The target is a response regulator from a Betaproteobacteria bacterium, and the starting binder is a 125-residue nanobody. Every structure and outcome here is computed, so what follows describes predicted binding, not measurements.

Target sequence: MRVLVIEDNVDLRDYLRLALESQEYEVFTARNGQEALGYLNGHPVDVVLTDLFMPEMDGIETISTVRKQFPSVRVVAMSGRPGVDYLSVARELGVACTLRKPFEIDELLAALKNLQP

Starting nanobody: QVQLQESGGGLVQAGGSLRLSCAASGRTSGTFAMGWFRKAPGKEREFVAAIYLASSRIYYADSVKGRFAFSRDNAKNTVYLQMNSLKPEDTAVYYCVAIRAVDVDPDKPNAYQYWGQGTQVTVSS

Modelled complex:
């Protein structure tokens, strides 16, 4: 299963890549939604894992665009900040799974396992 | 599920050095970050240093930059805190901390799921 991780924080991006690669996923990374959409235009991806808090591009806008332009790509959304419930908005956009930070890595791995054919 | 065991604390004169060790055991795969906090009597827990294990980036509190050095030994699941030029203000119980949860705030104590028992560091004038 091919996973595109969208995360602007290098520490979290590297962590997610290594954790998923250790589970034999084929992993690609992007620093923001614009870079991710560029990648999706040229490469097949099964799942997008995206953080909703990215300074250059709204994570909600990224999900909306992926759902519209790449409807076969499933989305897993992550959010860490209290206040506005961005995960509820992401669920209304039809993401396959939502994860509220902090979450155990095993929760992400279980979510991805449930998305495998 | 992660167990953390600190060692290396003790009594030292001002200007002296100590090296703290923290050995991690149990379910350590997938650990996001490890670090050190300290608590002095009458004060809140204070961030000292942390490492993101995947990127190897290290963060220090301003109060210890240039004096403390964080390192790790992956083969032993162990992190170290080399503390140099110690001051009486560094007197505290030092706690090793770890997080397996996905989070990005390494200087906040509520980000960390696992805490060691603590090791006392006392710096005499």
């Amino acid at each position: 299963m091919r996973v595109l991780v969208i995360e602007d924080n290098v520490d979290l991006r590297d962590y997610l890549r290594l954790a998923l690669e250790s589970q034999e996923y084929e992993v690609f990374t992007a620093r923001n939604g614009q870079e991710a959409l560029g990648y999706l235009n040229g490469h097949p991806v099964d799942v997008v894992l995206t953080d909703l808090f990215m300074p250059e591009m709204d994570g909600i806008e990224t999900i909306s665009t992926v759902r519209k332009q790449f409807p076969s790509v499933r989305v897993v959304a992550m959010s860490g900040r209290p206040g506005v419930d961005y995960l509820s908005v992401a669920r209304e956009l039809g993401v396959a799974c939502t994860l509220r930070k902090p979450f155990e890595i095993d929760e992400l791995l279980a979510a991805l396992k449930n998305l495998q054919p | 599920q992660v167990q953390l065991q600190e060692s290396g604390g003790g009594l030292v004169q001002a200007g002296g050095s100590l090296r703290l060790s923290c050995a991690a055991s149990g379910r350590t795969s997938g650990t996001f970050a490890m670090g050190w906090f300290r608590k002095a009597p009458g004060k809140e827990r204070e961030f000292v240093a942390a490492i993101y294990l995947a990127s190897s980036r290290i963060y220090y509190a301003d109060s210890v930059k240039g004096r403390f050095a964080f390192s790790r030994d992956n083969a032993k699941n162990t992190v170290y805190l080399q503390m140099n030029s110690l001051k009486p203000e560094d007197t505290a119980v030092y706690y090793c901390v770890a997080i397996r949860a996905v989070d990005v705030d390494p200087d906040k104590p509520n980000a960390y799921q696992y805490w060691g028992q603590g090791t006392q560091v006392t710096v005499s004038s």

Residues are numbered sequentially along each chain, without an antibody numbering scheme.

The nanobody sits across a helical face of the target and a neighbouring loop. In CDR1, its F32 rests against target L12 and Y15, the backbone of G30 hydrogen bonds to Y15, and R27 forms a salt bridge with target D106. In CDR2, Y52, S55, R57 and Y59 gather around target D11, while A54 lies against target D14 and Y15. CDR3 reaches the loop: binder V102 pairs backbone to backbone with target F103, binder R100 forms salt bridges with target E104 and D106, and binder Q113 hydrogen bonds to E104.

Each candidate is made from the running best, initially this design, and compared with it.

## Positions 30 and 100

What does G30D+R100F do to the starting design?

Prediction: The candidate binds far worse in silico and is dropped. The model cannot place it reliably on the target. Phenylalanine cannot replace the salt bridges from binder R100 to target E104 and D106, and aspartate brings negative charge toward an already acidic surface. Either could be responsible.

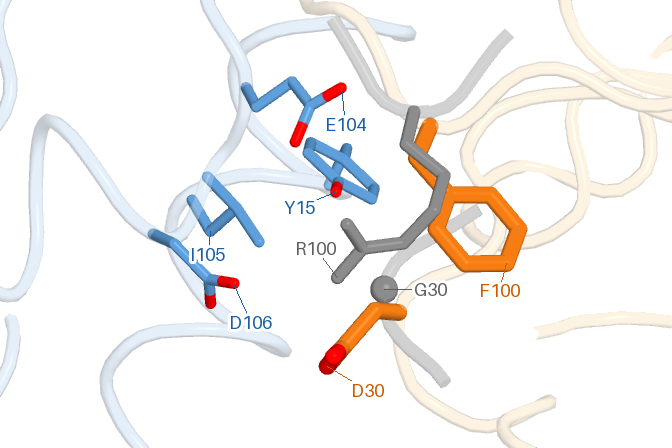
G30D+R100F near target Y15, E104, I105 and D106, with old side chains in gray, new ones in orange and target residues in blue. Each close-up shows one of several predicted models, with close polar atoms joined by dashes; some don't hold up in repeat predictions, and the text doesn't count them.

## Position 32

What happens when F32W enlarges an aromatic ring in CDR1?

Prediction: Binding is improved in the model, and F32W enters the running best. Tryptophan keeps phenylalanine's contacts with target L12 and Y15 and also reaches D11, although binder R57 loses touch with target V10. The broader ring probably covers this stretch of helix more fully.

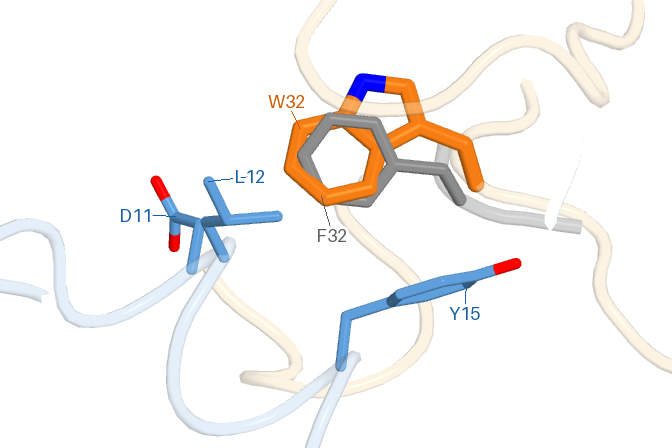
F32W beside target D11, L12 and Y15.

## Positions 30 and 54

How does G30Y+A54L fare, with larger side chains in both CDR1 and CDR2?

Prediction: It outperforms the running best in silico, and both substitutions are carried forward. Binder Y30 keeps the backbone hydrogen bond to target Y15, while its ring lies against A19 and I105 and it hydrogen bonds to S22 and Q23. Binder L54 trades alanine's contact with target D14 for L18 and A19, still touching Y15.

Nearby, binder Y52 gains a hydrogen bond to target D11 and R57 a salt bridge to D14, while S55 lets go of D11. Both new side chains appear to cover nonpolar surface that the small ones could not reach, but this candidate cannot divide the credit.

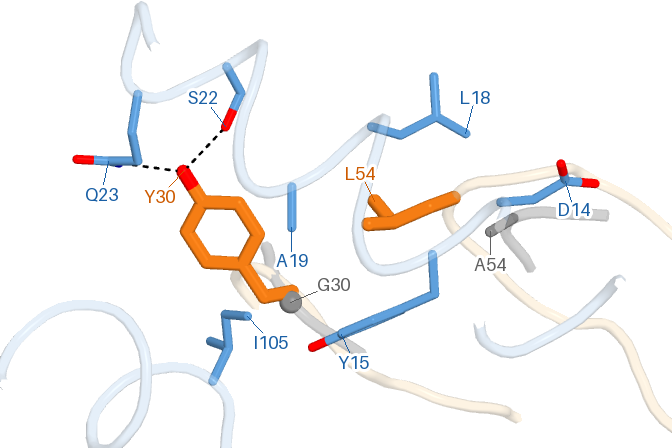
G30Y+A54L among target D14, Y15, L18, A19, S22, Q23 and I105.

## Positions 32 and 52

What is the effect of W32Y+Y52N?

Prediction: The effect on computed binding is strongly negative, and the running best stands. No dependable bound arrangement emerges. Binder W32 had covered target D11, L12 and Y15, and binder Y52 had both leaned on D11 and hydrogen bonded to it. Shrinking them together may leave too little support on this helix.

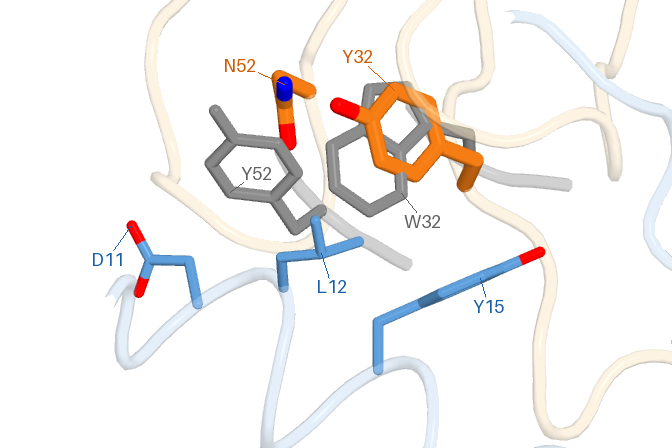
W32Y+Y52N with target D11, L12 and Y15.

## Positions 30 and 32

What if Y30G+W32F restores the original CDR1 while L54 stays?

Prediction: This candidate is predicted to bind much worse and is set aside. Glycine retains the backbone bond to target Y15 but gives up A19, S22, Q23 and I105. Phenylalanine now touches only Y15. In CDR3, binder D103 also slips away from target L12. Evidently L54 cannot sustain the predicted gains without the enlarged CDR1 side chains.

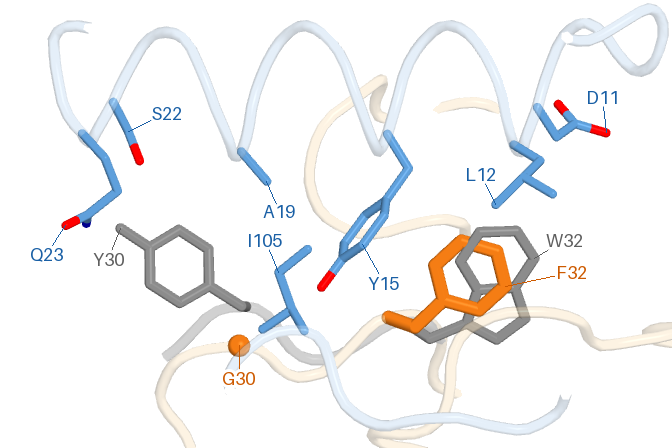
Y30G+W32F with target D11, L12, Y15, A19, S22, Q23 and I105.

## Positions 103 and 104

How does CDR3 respond to D103I+V104L?

Prediction: Modelled binding is sharply reduced, so neither substitution is kept. In the running best, binder D103 nestles against target L12 and K101 and forms a salt bridge with that lysine, while binder V104 touches target P102. The candidate's placement is too uncertain to read contacts from. Losing the salt bridge is a plausible cause, though the larger leucine could contribute.

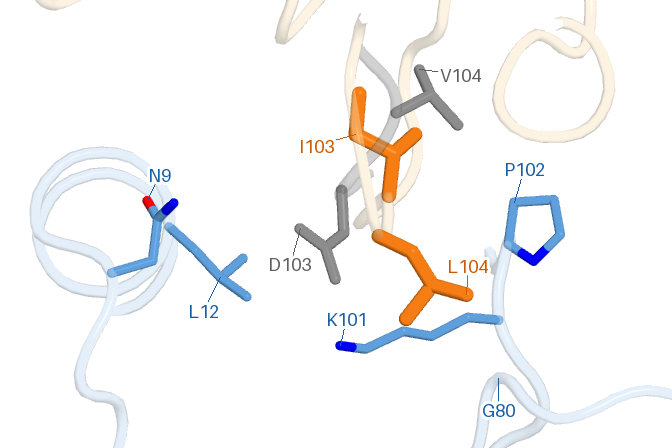
D103I+V104L near target N9, L12, G80, K101 and P102.

## An amide at position 103

Binder D103 also lies close to the like charge of target D51. What does neutralizing it with D103N do?

Prediction: The candidate underperforms badly in silico and is discarded, with no convincing docked structure. Asparagine has nearly the shape of aspartate but lacks its charge. This suggests that attraction to target K101 is worth more than any relief from repulsion by D51.

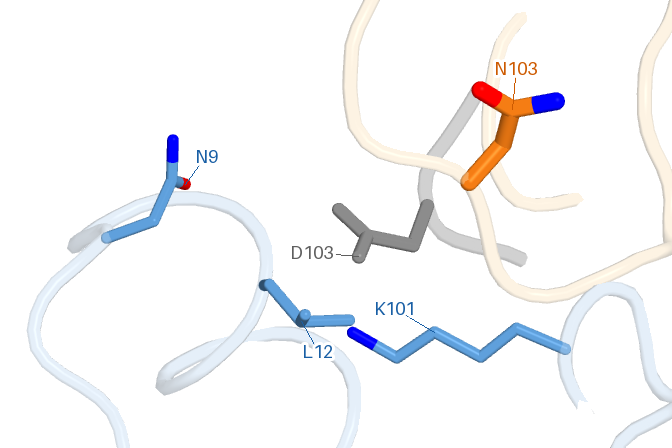
D103N near target N9, L12 and K101.

## Positions 59 and 103

What comes of Y59F+D103S?

Prediction: Predicted binding drops a long way, leaving the running best in place. Without its hydroxyl, binder F59 loses the hydrogen bond to target D11 and has no lasting contact. Binder S103 only grazes target L12, K101 and P102, and the salt bridge is gone.

The rest of the interface shifts too. Binder S55 regains its hydrogen bond to target D11, but Y52 loses its own, and binder Y30 no longer bonds to target S22. The result fits a need for charge at 103, although the missing hydroxyl may also matter.

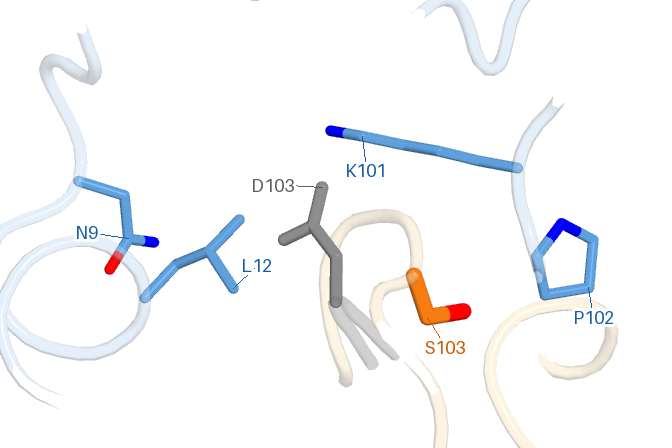
D103S with target N9, L12, K101 and P102.

## Positions 32 and 101

Where does W32G+A101P leave the design?

Prediction: It is expected to bind far worse and goes no further. The model finds no trustworthy way to seat it. Glycine removes the whole ring that covered target D11, L12 and Y15. Binder A101 had touched target P102, and a proline there could distort the backbone just before binder V102 pairs with target F103. The two effects cannot be separated.

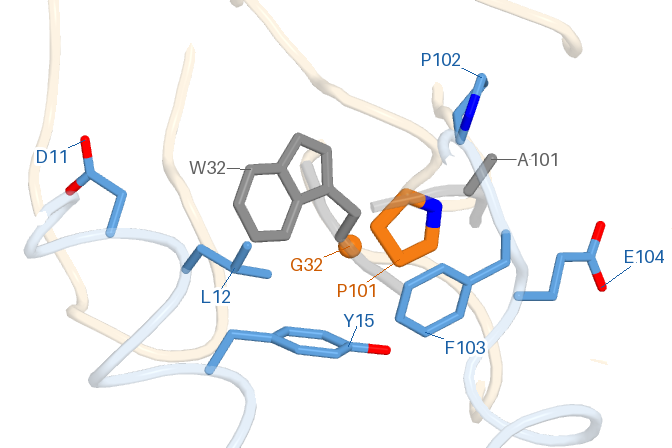
W32G+A101P laid onto the earlier design's pose, with target D11, L12, Y15, P102, F103 and E104.

## Positions 54 and 59

What do the tryptophans of L54W+Y59W bring to CDR2?

Prediction: The candidate underperforms in silico and is not retained. Binder W54 meets the same target residues as leucine, Y15, L18 and A19, so its bulk reaches no new partner. Binder W59 merely brushes target D11, where tyrosine made a hydrogen bond.

Binder Y52 also loses its bond to D11, and R57 its salt bridge to target D14. New contacts from binder S55 to target D11 and from binder D103 to target N9 apparently do not compensate.

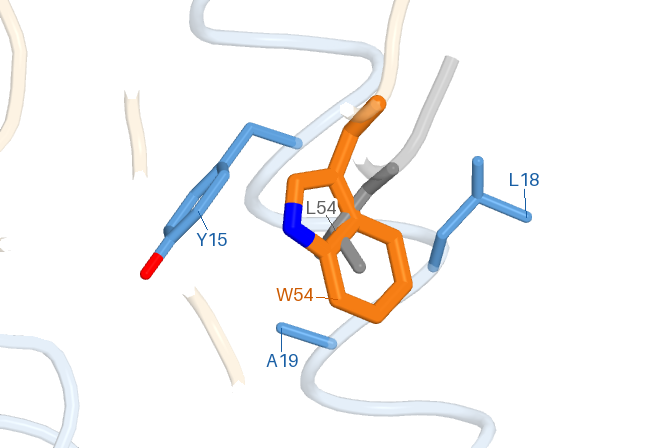
L54W against target Y15, L18 and A19.

## Arginine at position 103

What if D103R reverses the charge?

Prediction: The predicted effect is large and negative, so aspartate stays. The complex cannot be modelled with any assurance. Arginine might seem a match for target D51, but it is much longer and would bring positive charge beside target K101. Every replacement tried here removes the negative charge, which is the simplest shared explanation.

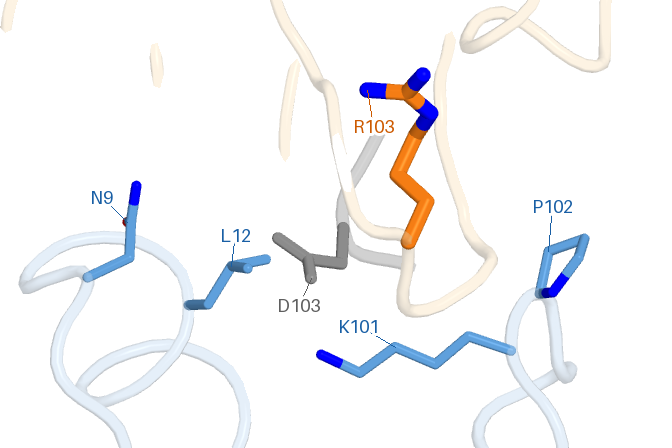
D103R near target N9, L12, K101 and P102.

## Position 57

How does R57K, an exchange of one positive side chain for another, compare?

Prediction: Lysine is predicted to bind much worse, and arginine remains. In the running best, binder R57 lies against target V10 and forms salt bridges with D11 and D14. K57 keeps only the bridge to D11. Arginine's broad, flat guanidinium group can probably span acids a helical turn apart in a way that lysine's compact tip cannot.

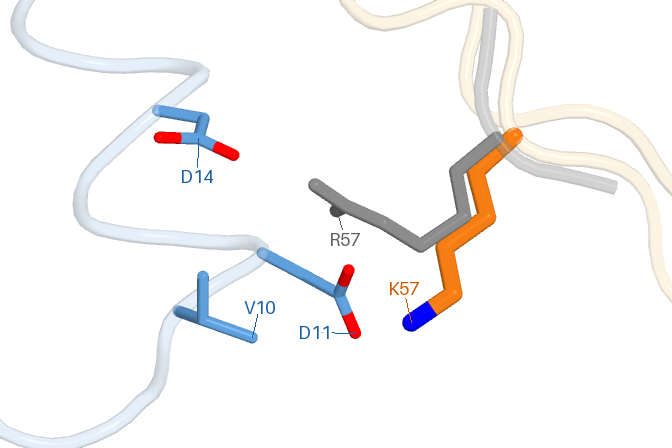
R57K with target V10, D11 and D14.

## Glycine at 30, tyrosine at 32

What is the result of Y30G+W32Y?

Prediction: Computed binding is reduced, and the candidate is passed over. Binder G30 again holds only the backbone bond to target Y15, and binder Y32 touches Y15 without reaching D11 or L12. The decline is milder than with Y30G+W32F, a difference the contacts at 32 do not explain. Since this candidate still docks with Y32, Y52N may have contributed to the earlier W32Y+Y52N result.

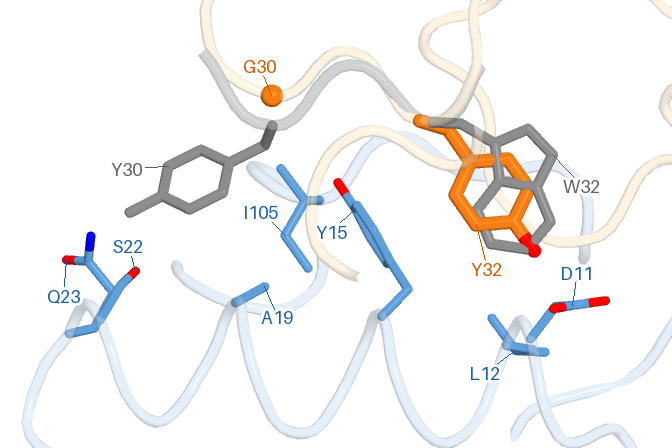
Y30G+W32Y with target D11, L12, Y15, A19, S22, Q23 and I105.

## Position 100

What happens when R100G removes a CDR3 side chain?

Prediction: Modelled binding falls steeply, so the running best keeps R100. The candidate has no well-defined position on the target. Arginine had rested against target E104 and formed salt bridges with it and D106. Glycine offers none of this and may loosen the loop. As with G30D+R100F, the lost positive charge is a likely factor.

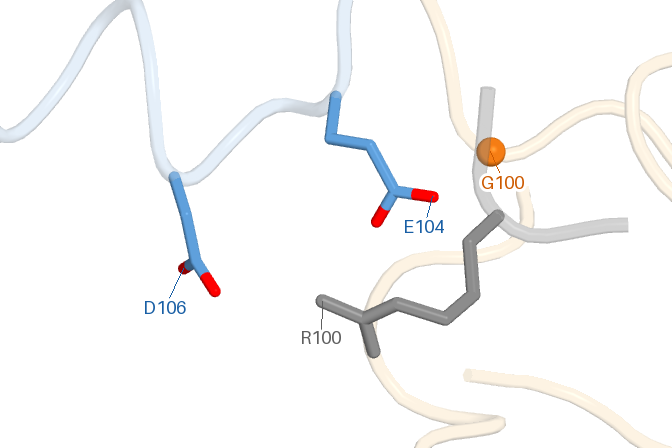
R100G beside target E104 and D106.

## Positions 104 and 106

What does V104A+P106I do farther along CDR3?

Prediction: The candidate is predicted to bind better and becomes the running best. Binder A104 only skims target P102, which valine had rested against, and neither proline nor isoleucine at binder position 106 keeps a regular contact.

Elsewhere, binder V102 gains contact with target I105. Binder R100 loses its packing against target E104 and its bridge to D106, and binder Y52 loses its hydrogen bond to target D11. These contacts do not readily explain the gain. CDR3 may settle differently, but neither substitution is tested alone.

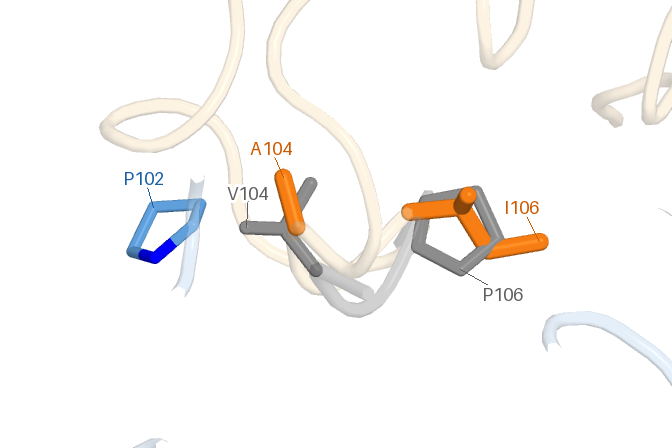
V104A+P106I with target P102.

## The resulting design

The overall best carries G30Y+F32W+A54L+V104A+P106I. It is predicted to bind far better than the start, and its interface is modelled with confidence.

Final sequence: QVQLQESGGGLVQAGGSLRLSCAASGRTSYTWAMGWFRKAPGKEREFVAAIYLLSSRIYYADSVKGRFAFSRDNAKNTVYLQMNSLKPEDTAVYYCVAIRAVDADIDKPNAYQYWGQGTQVTVSS

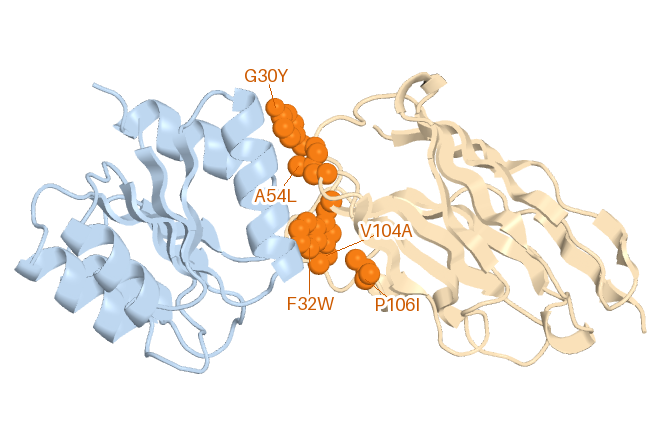
The whole final complex, with the target in pale blue, the binder in pale orange and side chains that differ from the start as orange spheres.

## What this target wants

On the helical face, the predictions favor broad coverage around target Y15. Tryptophan at binder position 32 covers L12 and Y15. Tyrosine at 30 and leucine at 54, which arrived together, extend the interface to target L18, A19, S22, Q23 and I105. Smaller side chains in CDR1 are disfavored, as is the pair of tryptophans at 54 and 59.

They also favor specific charge partners: binder R57 for target D11 and D14, binder R100 for target E104, and binder D103 for target K101. Each has a single substitution that greatly weakens predicted binding, so avoid lysine at 57, glycine at 100, and neutral or positive residues at 103. The tyrosines at binder positions 52 and 59 look worth keeping beside target D11, though they were only changed in pairs with other positions.

Binder R27 with target D106, and binder V102 with the backbone of target F103, persist from start to finish but are untested. Beyond those anchors, the predictions leave room to vary binder positions 104 and 106, where direct contact with the target is light or absent.